Mutating a minibinder against a Moritella diphosphokinase

The surface covered by our binder was a patch of helices and neighbouring loops, with hydrophobic side chains in the middle and aspartates around the rim. It belonged to 2-amino-4-hydroxy-6-hydroxymethyldihydropteridine diphosphokinase from Moritella, an enzyme of folate synthesis.

The target sequence was: MALVHIGVGSNINKEVNVANALQDLDIMFDNCRVSSIFESAAVNCTGDNYYNLVVEFTTSLSITALMQCLKDLEITHGRKATDRRYAPRTLDLDLLLFDNVIQSESPVLPRPEILYHAFVLWPLAELAPDLCHPESGMTMAALWRDFDKSTQVLALAQWQWPAITELV

The starting binder, 76 residues long, was: DELEEFLANFPPDFQDEVRELRRSDDPRLRAAARDAVRSMARVRRRVAGFSPEARARILDGKGQLMARKLRIVRDQ

Modelled complex:
Amino acid sequence: MALVHIGVGSNINKEVNVANALQDLDIMFDNCRVSSIFESAAVNCTGDNYYNLVVEFTTSLSITALMQCLKDLEITHGRKATDRRYAPRTLDLDLLLFDNVIQSESPVLPRPEILYHAFVLWPLAELAPDLCHPESGMTMAALWRDFDKSTQVLALAQWQWPAITELV
Amino acid sequence: DELEEFLANFPPDFQDEVRELRRSDDPRLRAAARDAVRSMARVRRRVAGFSPEARARILDGKGQLMARKLRIVRDQ
């Protein structure tokens, strides 16, 4: 069984899409734990703010099979009533960590964004403060403590999902 | 027999994947089928108090999701 962390993001119907993603992840994978939901400003002026969170689970899937499951789940939530040209990205599921695996591609692990984006690192450090980054050896809590927070605006979202054990 | 009664609550694709994987020589595939049945049993219990229409919709959607996962596992 591998211990996995994924980033979850949405800026379109985000309460619905996050809730549906959490329900599906809980069905598909074992021992799911979920961070608080964080909110950040949209990059452009036309979108809603992003919700970001991290989910931890265990799986017996290979990295390749897991990536296919996550892609299938993104497509499921992104293929409502829109064609390919007008199908916005309603849900992002990003593999952050797969045990202590370090690899340079397909996908790059640990995901580099862990070190660069507050919307990845804060929820990860909240959920798994004692987890060590595979390359640096620092805990997520230590990485978050040292992170330059002045350049990235992020706050707890007003909406929070209940404990994953209460999902339907 | 008891399994077949349980499976009848879910879409045909889920039923077929569970049956196929349960009979595999690969213990990894047999375990995936057992874990899928356990997960869907949990879903069924969680929706037991819902309207019949809502229950059917949820079991169909989650059953199709799990069938796709099992196909990925089988092909890995």
């Amino acid at each position: 069984m591998a211990l996995v962390h994924i980033g979850v993001g949405s800026n379109i119907n985000k309460e619905v899409n996050v809730a549906n993603a959490l329900q599906d992840l809980d069905i598909m994978f074992d021992n799911c734990r979920v961070s608080s939901i964080f909110e950040s400003a949209a990059v452009n002026c036309t979108g809603d703010n992003y919700y970001n969170l991290v989910v931890e689970f265990t799986t017996s899937l290979s990295i390749t099979a897991l990536m296919q499951c996550l892609k299938d789940l993104e497509i499921t939530h992104g293929r409502k009533a829109t064609d390919r040209r007008y199908a916005p990205r309603t849900l992002d599921l990003d593999l952050l960590l797969f045990d202590n695996v370090i690899q340079s591609e397909s996908p790059v692990l640990p995901r580099p964004e862990i070190l660069y984006h507050a919307f990845v690192l804060w929820p990860l450090a909240e959920l798994a403060p004692d987890l060590c980054h595979p390359e640096s050896g620092m805990t997520m809590a230590a990485l978050w403590r040292d992170f330059d927070k002045s350049t990235q605006v992020l706050a707890l979202a007003q909406w929070q999902w209940p404990a994953i054990t209460e999902l339907v | 027999d008891e399994l077949e009664e349980f499976l009848a609550n879910f879409p045909p694709d889920f039923q077929d994947e569970v049956r196929e994987l349960r009979r595999s020589d690969d213990p990894r595939l047999r375990a995936a089928a057992r874990d899928a049945v356990r997960s869907m049993a949990r879903v069924r219990r969680r929706v037991a108090g819902f309207s019949p229409e809502a229950r059917a919709r949820i079991l169909d959607g989650k059953g199709q999701l799990m069938a796709r996962k099992l196909r990925i596992v089988r092909d890995q």

Every structure and binding change here was predicted by computation, and none was observed experimentally.

At the outset, the binder's third helix set Ser39 and Val43 against target Ile27, while its Arg42 and Arg46 paired with target Asp26. The fourth helix laid Leu65, Met66, Lys69 and Ile72 across the middle of the patch, with binder Lys62 and Arg68 forming salt bridges to target Asp24 and Asp72. Each round mutated the best design so far, which we called the reference.

Round 1. The S39V/V43Y/K62L/Q76Y variant's predicted affinity sank far below that of the reference. In the reference, binder Ser39 and Gln76 hydrogen-bonded to the target backbone, Val43 rested on target Ile27, and Lys62 paired with target Asp24. The variant could not be placed reliably. Lost polar contacts and crowding by a tyrosine were both plausible causes, but no single mutation could be blamed.

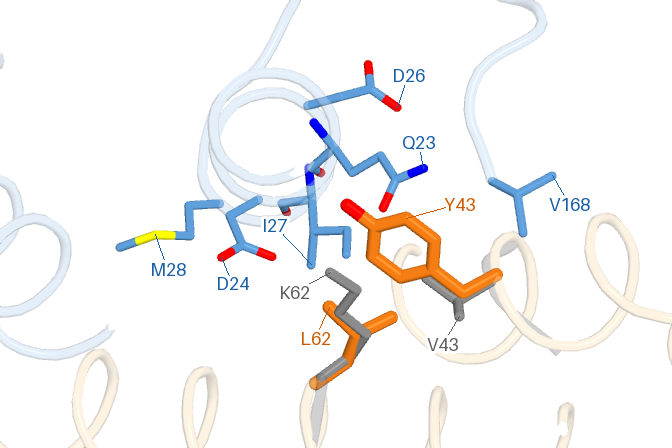
V43Y and K62L laid onto the reference pose near target Asp24, Ile27 and Met28, with old side chains gray, new ones orange and target residues blue. Only one of the repeated predictions is pictured each time, with dashes for its possible hydrogen bonds; the text follows the consensus of the predictions, so the two can differ.

Round 2. Predicted affinity for the Q76A variant went down. The binder's last residue, Gln76, had formed a hydrogen bond to the backbone of target Ser62. Alanine's methyl group could offer no such bond, which may have loosened this end, although the variant gave no dependable pose to confirm it.

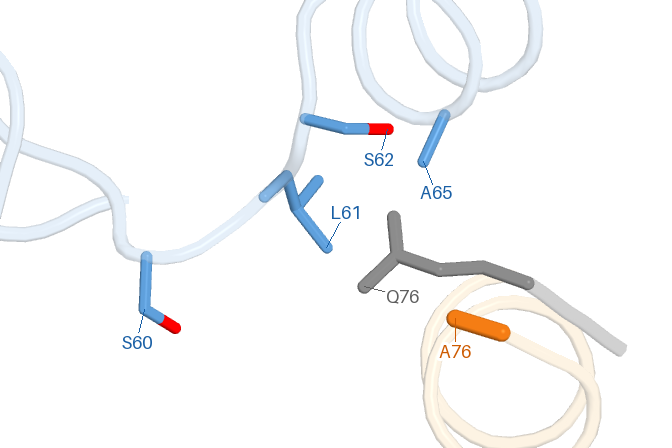
Q76A beside target Ser60, Leu61, Ser62 and Ala65.

Round 3. For R42Q/R46E/F50H/R68N, the direction of predicted binding was steeply downward. Binder Arg42 and Arg46 had paired with target Asp26, and Arg68 with target Asp72, while Phe50 only grazed target Val168. The new contacts were uncertain, but removing these positive charges and adding a glutamate probably suited the acidic rim poorly.

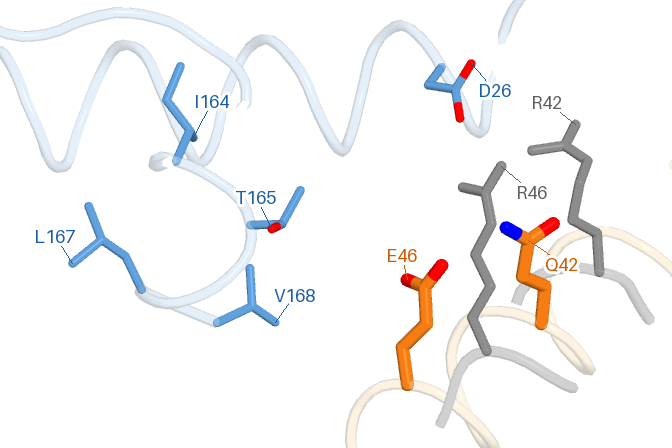
R46E and R42Q near target Asp26, Thr165 and Leu167.

Round 4. Given R46F/L65R/K69R/I72T, the variant was expected to fall far short of the reference in binding, and no clear pose emerged. Binder Leu65 had nestled against target Met28 and Leu73, and Ile72 against target Ala65, Gln68 and Cys69. Charged or polar replacements may have spoiled that packing, while phenylalanine could not keep binder Arg46's salt bridge.

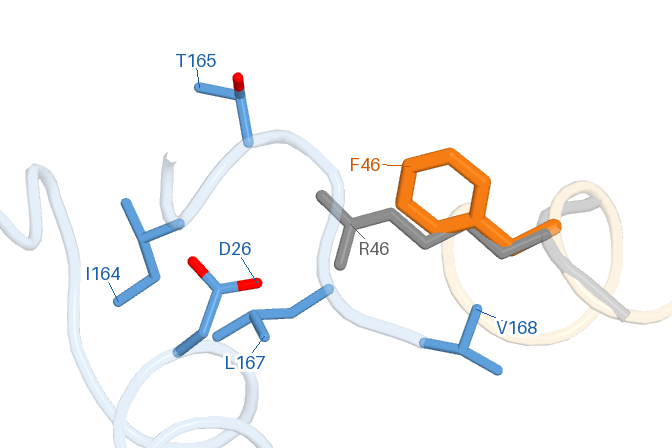
R46F laid onto the reference pose near target Asp26, Leu167 and Val168.

Round 5. The Q76S variant brought a predicted loss of affinity, and its placement was uncertain. Serine kept the binder's end polar, but may have been too short to reproduce glutamine's bond to target Ser62. Polarity alone did not seem to be enough.

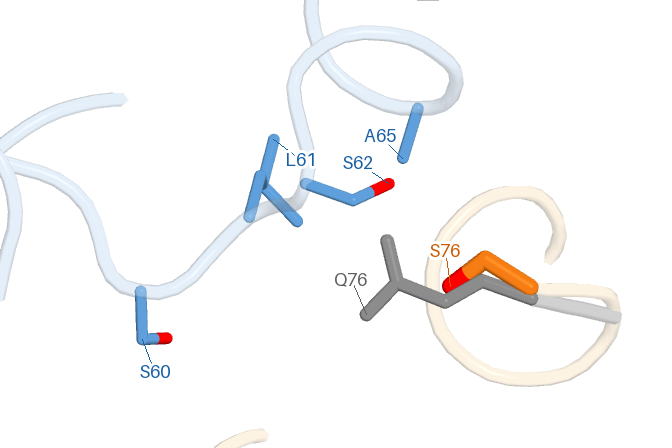
Q76S laid onto the reference pose beside target Ser62 and Ala65.

Round 6. The Q76E variant's computed affinity rose above that of the reference. Where glutamine had bonded to the backbone of target Ser62, glutamate bonded to its side chain. A carboxylate was a good acceptor for a serine hydroxyl, which may explain the gain. Q76E was carried forward into the new reference.

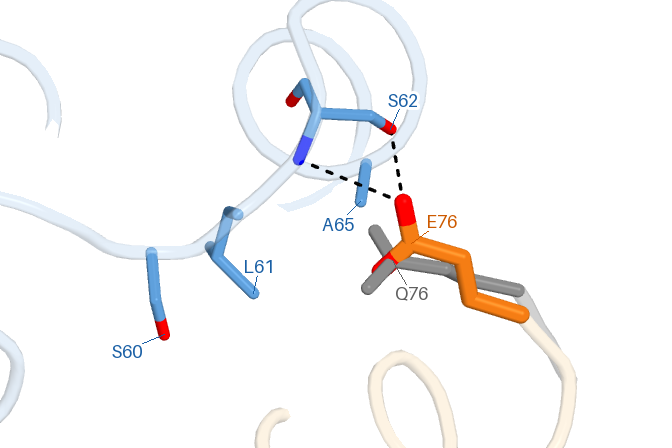
Q76E beside target Ser60, Leu61, Ser62 and Ala65.

Round 7. Predicted affinity for the F50Y/L65E variant went down sharply, leaving no trustworthy pose. Binder Phe50 had leaned on target Val168, and Leu65 on target Asp24 and Met28. A glutamate at 65 would have put negative charge beside an aspartate and a hydrophobic side chain, a likely penalty, though F50Y may also have contributed.

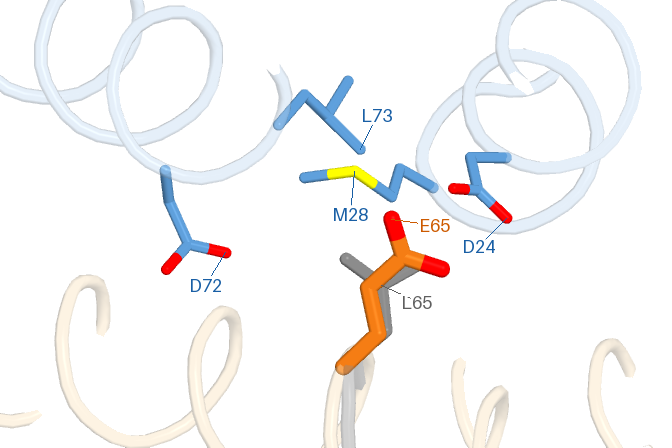
L65E laid onto the reference pose among target Asp24, Met28, Asp72 and Leu73.

Round 8. With V73A, modelled binding moved strongly downward. Binder Val73 had only brushed target Leu61, and the variant could not be positioned with confidence. So light a contact did not explain so large a loss.

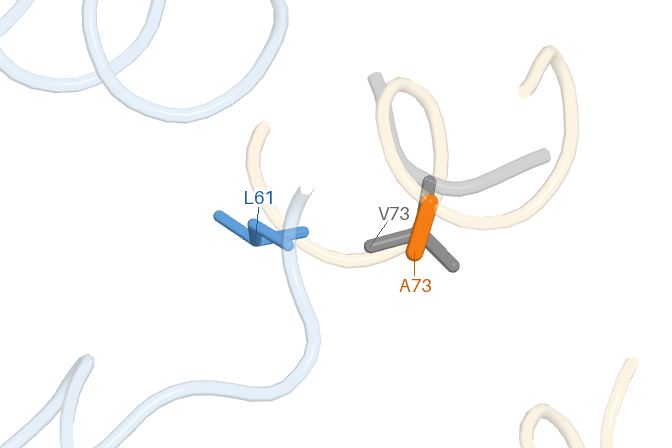
V73A next to target Leu61.

Round 9. Given V43F/L65N/M66A/K69F, the variant was expected to bind far more weakly than the reference. All four original binder residues had touched target Ile27 or Met28, with Lys69 also bonding to the latter's backbone. No reliable pose remained. Adding bulk at two positions while removing hydrophobic surface at the others probably disrupted the central fit.

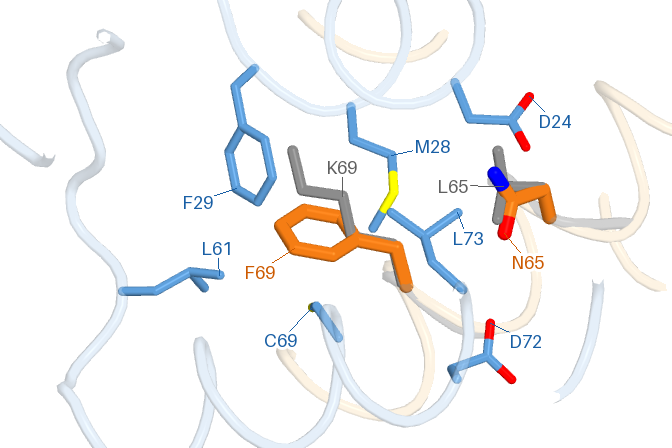
L65N and K69F laid onto the reference pose near target Asp24, Met28 and Cys69.

Round 10. The R44E/K69Y variant gave a predicted gain in affinity and became the reference. Binder Lys69 had engaged target Met28, whereas Tyr69 lay against target Leu61, Gln68, Cys69 and Asp72, hydrogen-bonding to the last. The pose shifted: binder Arg38 paired with target Asp30, Asp35 bonded to target Ser60, and Ser39 moved its backbone bond from target Ile27 to Met28. Binder position 44 had no lasting contact before or after, so tyrosine was the likelier contributor, but the two were not tested separately.

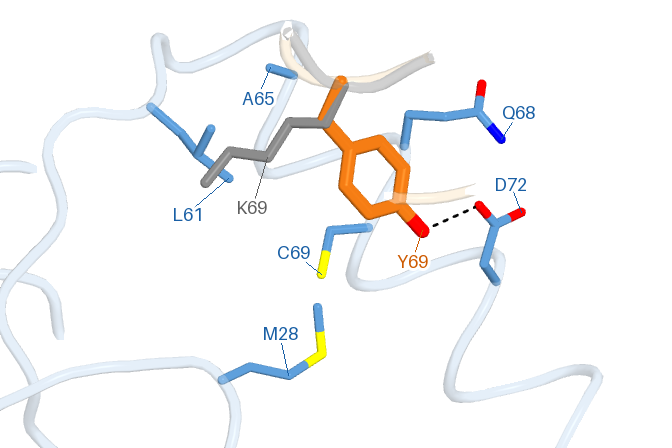
K69Y near target Leu61, Gln68, Cys69 and Asp72, with the old binder laid onto the new pose.

Round 11. The Y69W variant's predicted affinity dropped far below that of the reference. Tryptophan kept the hydrogen bond to target Asp72 and the contact with Cys69, but traded target Leu61 and Gln68 for Met28, Phe29 and Leu73. Binder Arg42 also lost a bond to the backbone of target Met28. The larger ring had plenty of neighbours, yet accommodating it may have disturbed the surrounding fit.

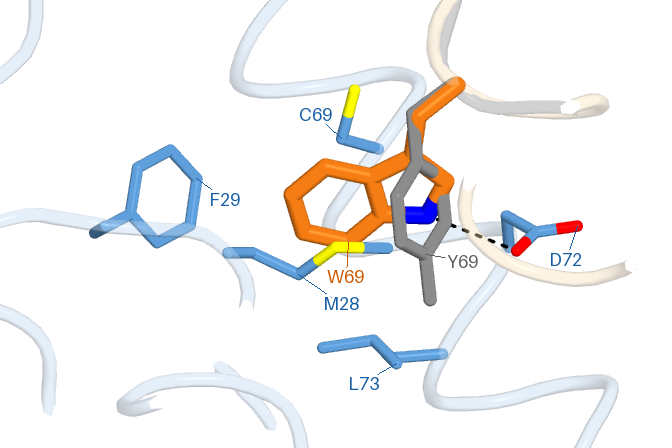
Y69W near target Met28, Phe29, Cys69 and Asp72, with the old binder laid onto the new pose.

Round 12. Predicted affinity for the S39R/F50M/Q64R/E76D variant went up, and all four mutations were carried forward. Binder Arg39 kept serine's bond to the backbone of target Met28 and added a salt bridge to target Asp30. Binder Met50 reached target Val168, while Arg64 found no steady partner. Binder Asp76 gave up a bond to target Thr64, but held both the backbone and side chain of Ser62 and touched Ala65. As the pose shifted, binder Lys62 and Met66 settled onto target Ile27, and binder Asp35 no longer sat near the like charge of target Asp30. Better charge matching and packing may both have helped.

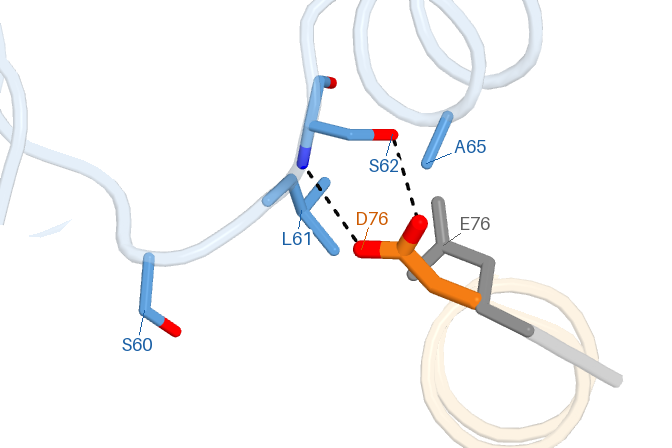
E76D beside target Ser62 and Ala65, with the old binder laid onto the new pose.

Round 13. For R39H/R46E/K62R/R68E, computed binding headed steeply downward. In a shifted pose, binder His39 and Glu46 found hydrogen bonds to target Asp24 and Gln23, respectively, and Arg62 kept the bridge to target Asp24 while reaching Asn20. However, the bridge to target Asp30 vanished, and binder Glu68 faced target Asp72 with a like charge. Those electrostatic costs probably outweighed the new contacts.

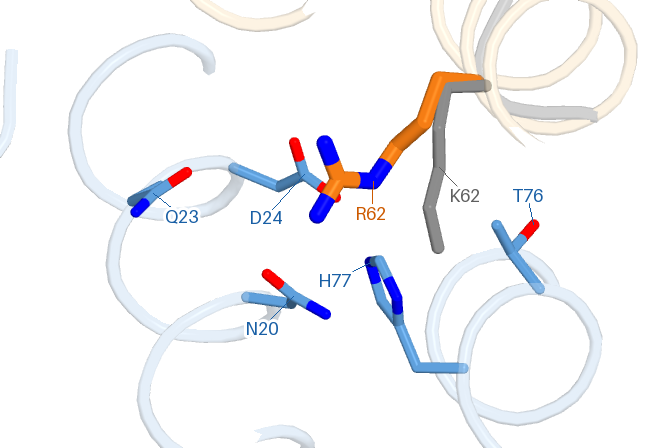
K62R near target Asn20, Asp24 and His77, with the old binder laid onto the new pose.

Round 14. Given R39S/Y69K, which restored two starting residues, the variant was expected to fall far behind the reference in binding. Binder Ser39 returned to target Ile27, and Lys69 bonded to the backbone of target Met28 but lacked tyrosine's contact with Cys69. Target Asp30 lost its arginine partner and again had binder Asp35 nearby. This supported Arg39 and Tyr69 as a pair, without separating their contributions.

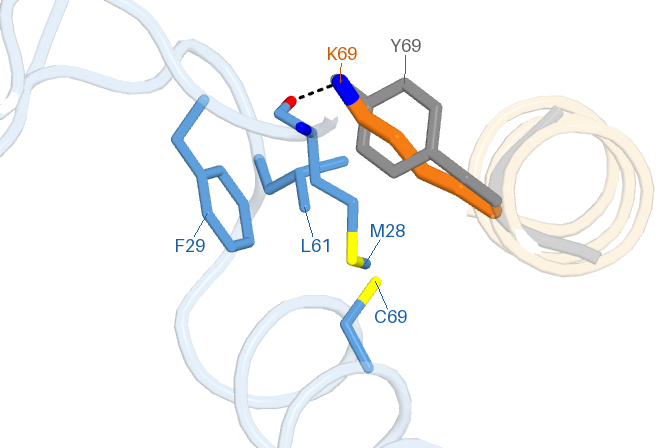
Y69K among target Met28, Phe29, Leu61 and Cys69.

Round 15. The R39S/R46N/K62E/L65R variant led to a large predicted loss of affinity and had no convincing pose. Binder Arg39 and Lys62 had bridged to target Asp30 and Asp24, and neither replacement could do so. Glutamate may also have repelled target Asp24, while arginine at binder position 65 introduced charge where leucine had covered target Met28.

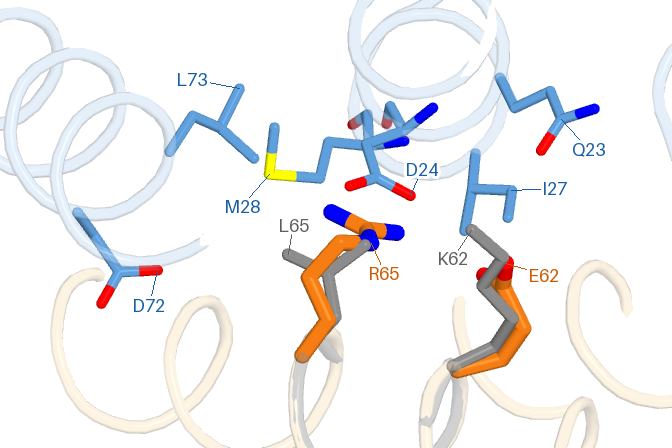
L65R and K62E laid onto the reference pose near target Asp24, Ile27 and Met28.

Round 16. The R39I/L65I variant's modelled affinity sank below that of the reference. Binder Ile65 kept leucine's contacts with target Asp24 and Met28 and added Thr76. Binder Ile39 rested on target Ile27, which Val43 no longer touched, and lacked arginine's bonds to target Met28 and Asp30. The loss more plausibly came from position 39, though this round did not isolate it.

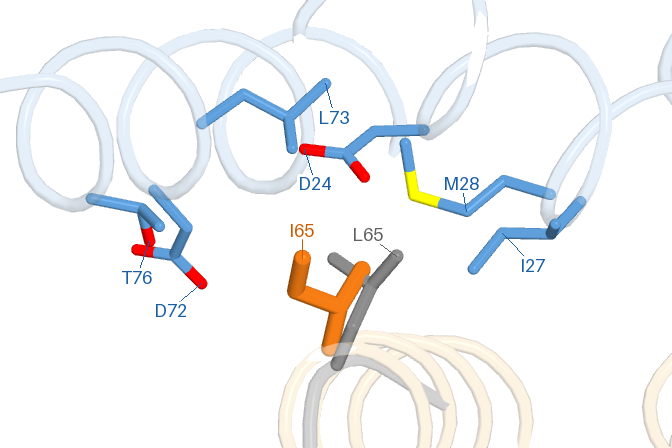
L65I near target Asp24, Met28 and Thr76.

Round 17. Predicted affinity for the R39L variant went down a long way. Leucine merely skimmed target Ile27, replacing neither the backbone bond to Met28 nor the salt bridge to Asp30. Binder Arg68 also lost its bridge to target Asp72. This single mutation suggested that arginine's reach and charge mattered here, perhaps by steadying the wider interface too.

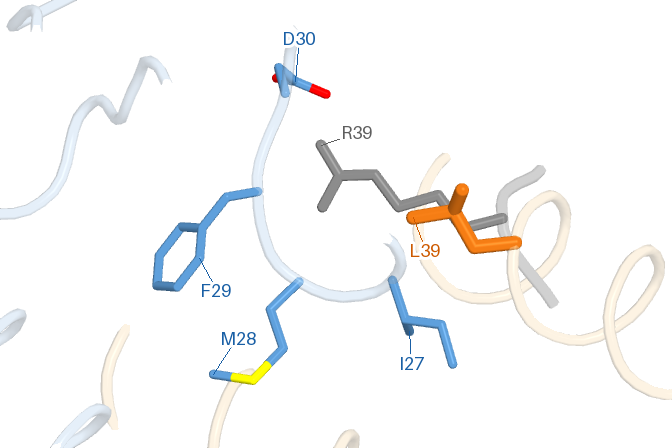
R39L near target Ile27, Met28, Phe29 and Asp30.

The best design overall came from round 12. It carried S39R/R44E/F50M/Q64R/K69Y/Q76D relative to the start, had a confidently modelled interface, and was predicted to bind far better than the starting binder.

Its sequence was: DELEEFLANFPPDFQDEVRELRRSDDPRLRAAARDAVRRMARVERRVAGMSPEARARILDGKGRLMARYLRIVRDD

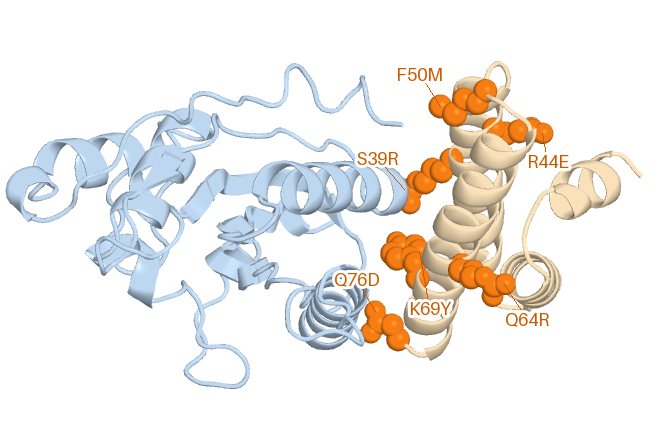
The whole final complex, with the target pale blue, the binder pale orange and side chains that differ from the start as orange spheres.

So what did this target want from a binder? The predictions favoured a hydrophobic centre, with binder Val43 and Met66 on target Ile27, Leu65 on target Met28, and Ile72 on target Ala65, Gln68 and Cys69. Binder Tyr69 lay against target Met28 and Cys69, while binder Met50 and Ile58 covered target Val168. Around that centre they favoured long, positive side chains: binder Arg39 for target Asp30, Lys62 for target Asp24, and Arg68 for target Asp72. At binder position 76, they preferred a carboxylate able to hydrogen-bond to target Ser62.

The predictions argued against leucine at binder position 39, tryptophan at 69, alanine or serine at 76 and, for unclear reasons, alanine at 73. They also disfavoured designs with polar or charged residues at 65, or with acids at 46, 62 or 68 facing the acidic rim, although that evidence came only from combined mutations.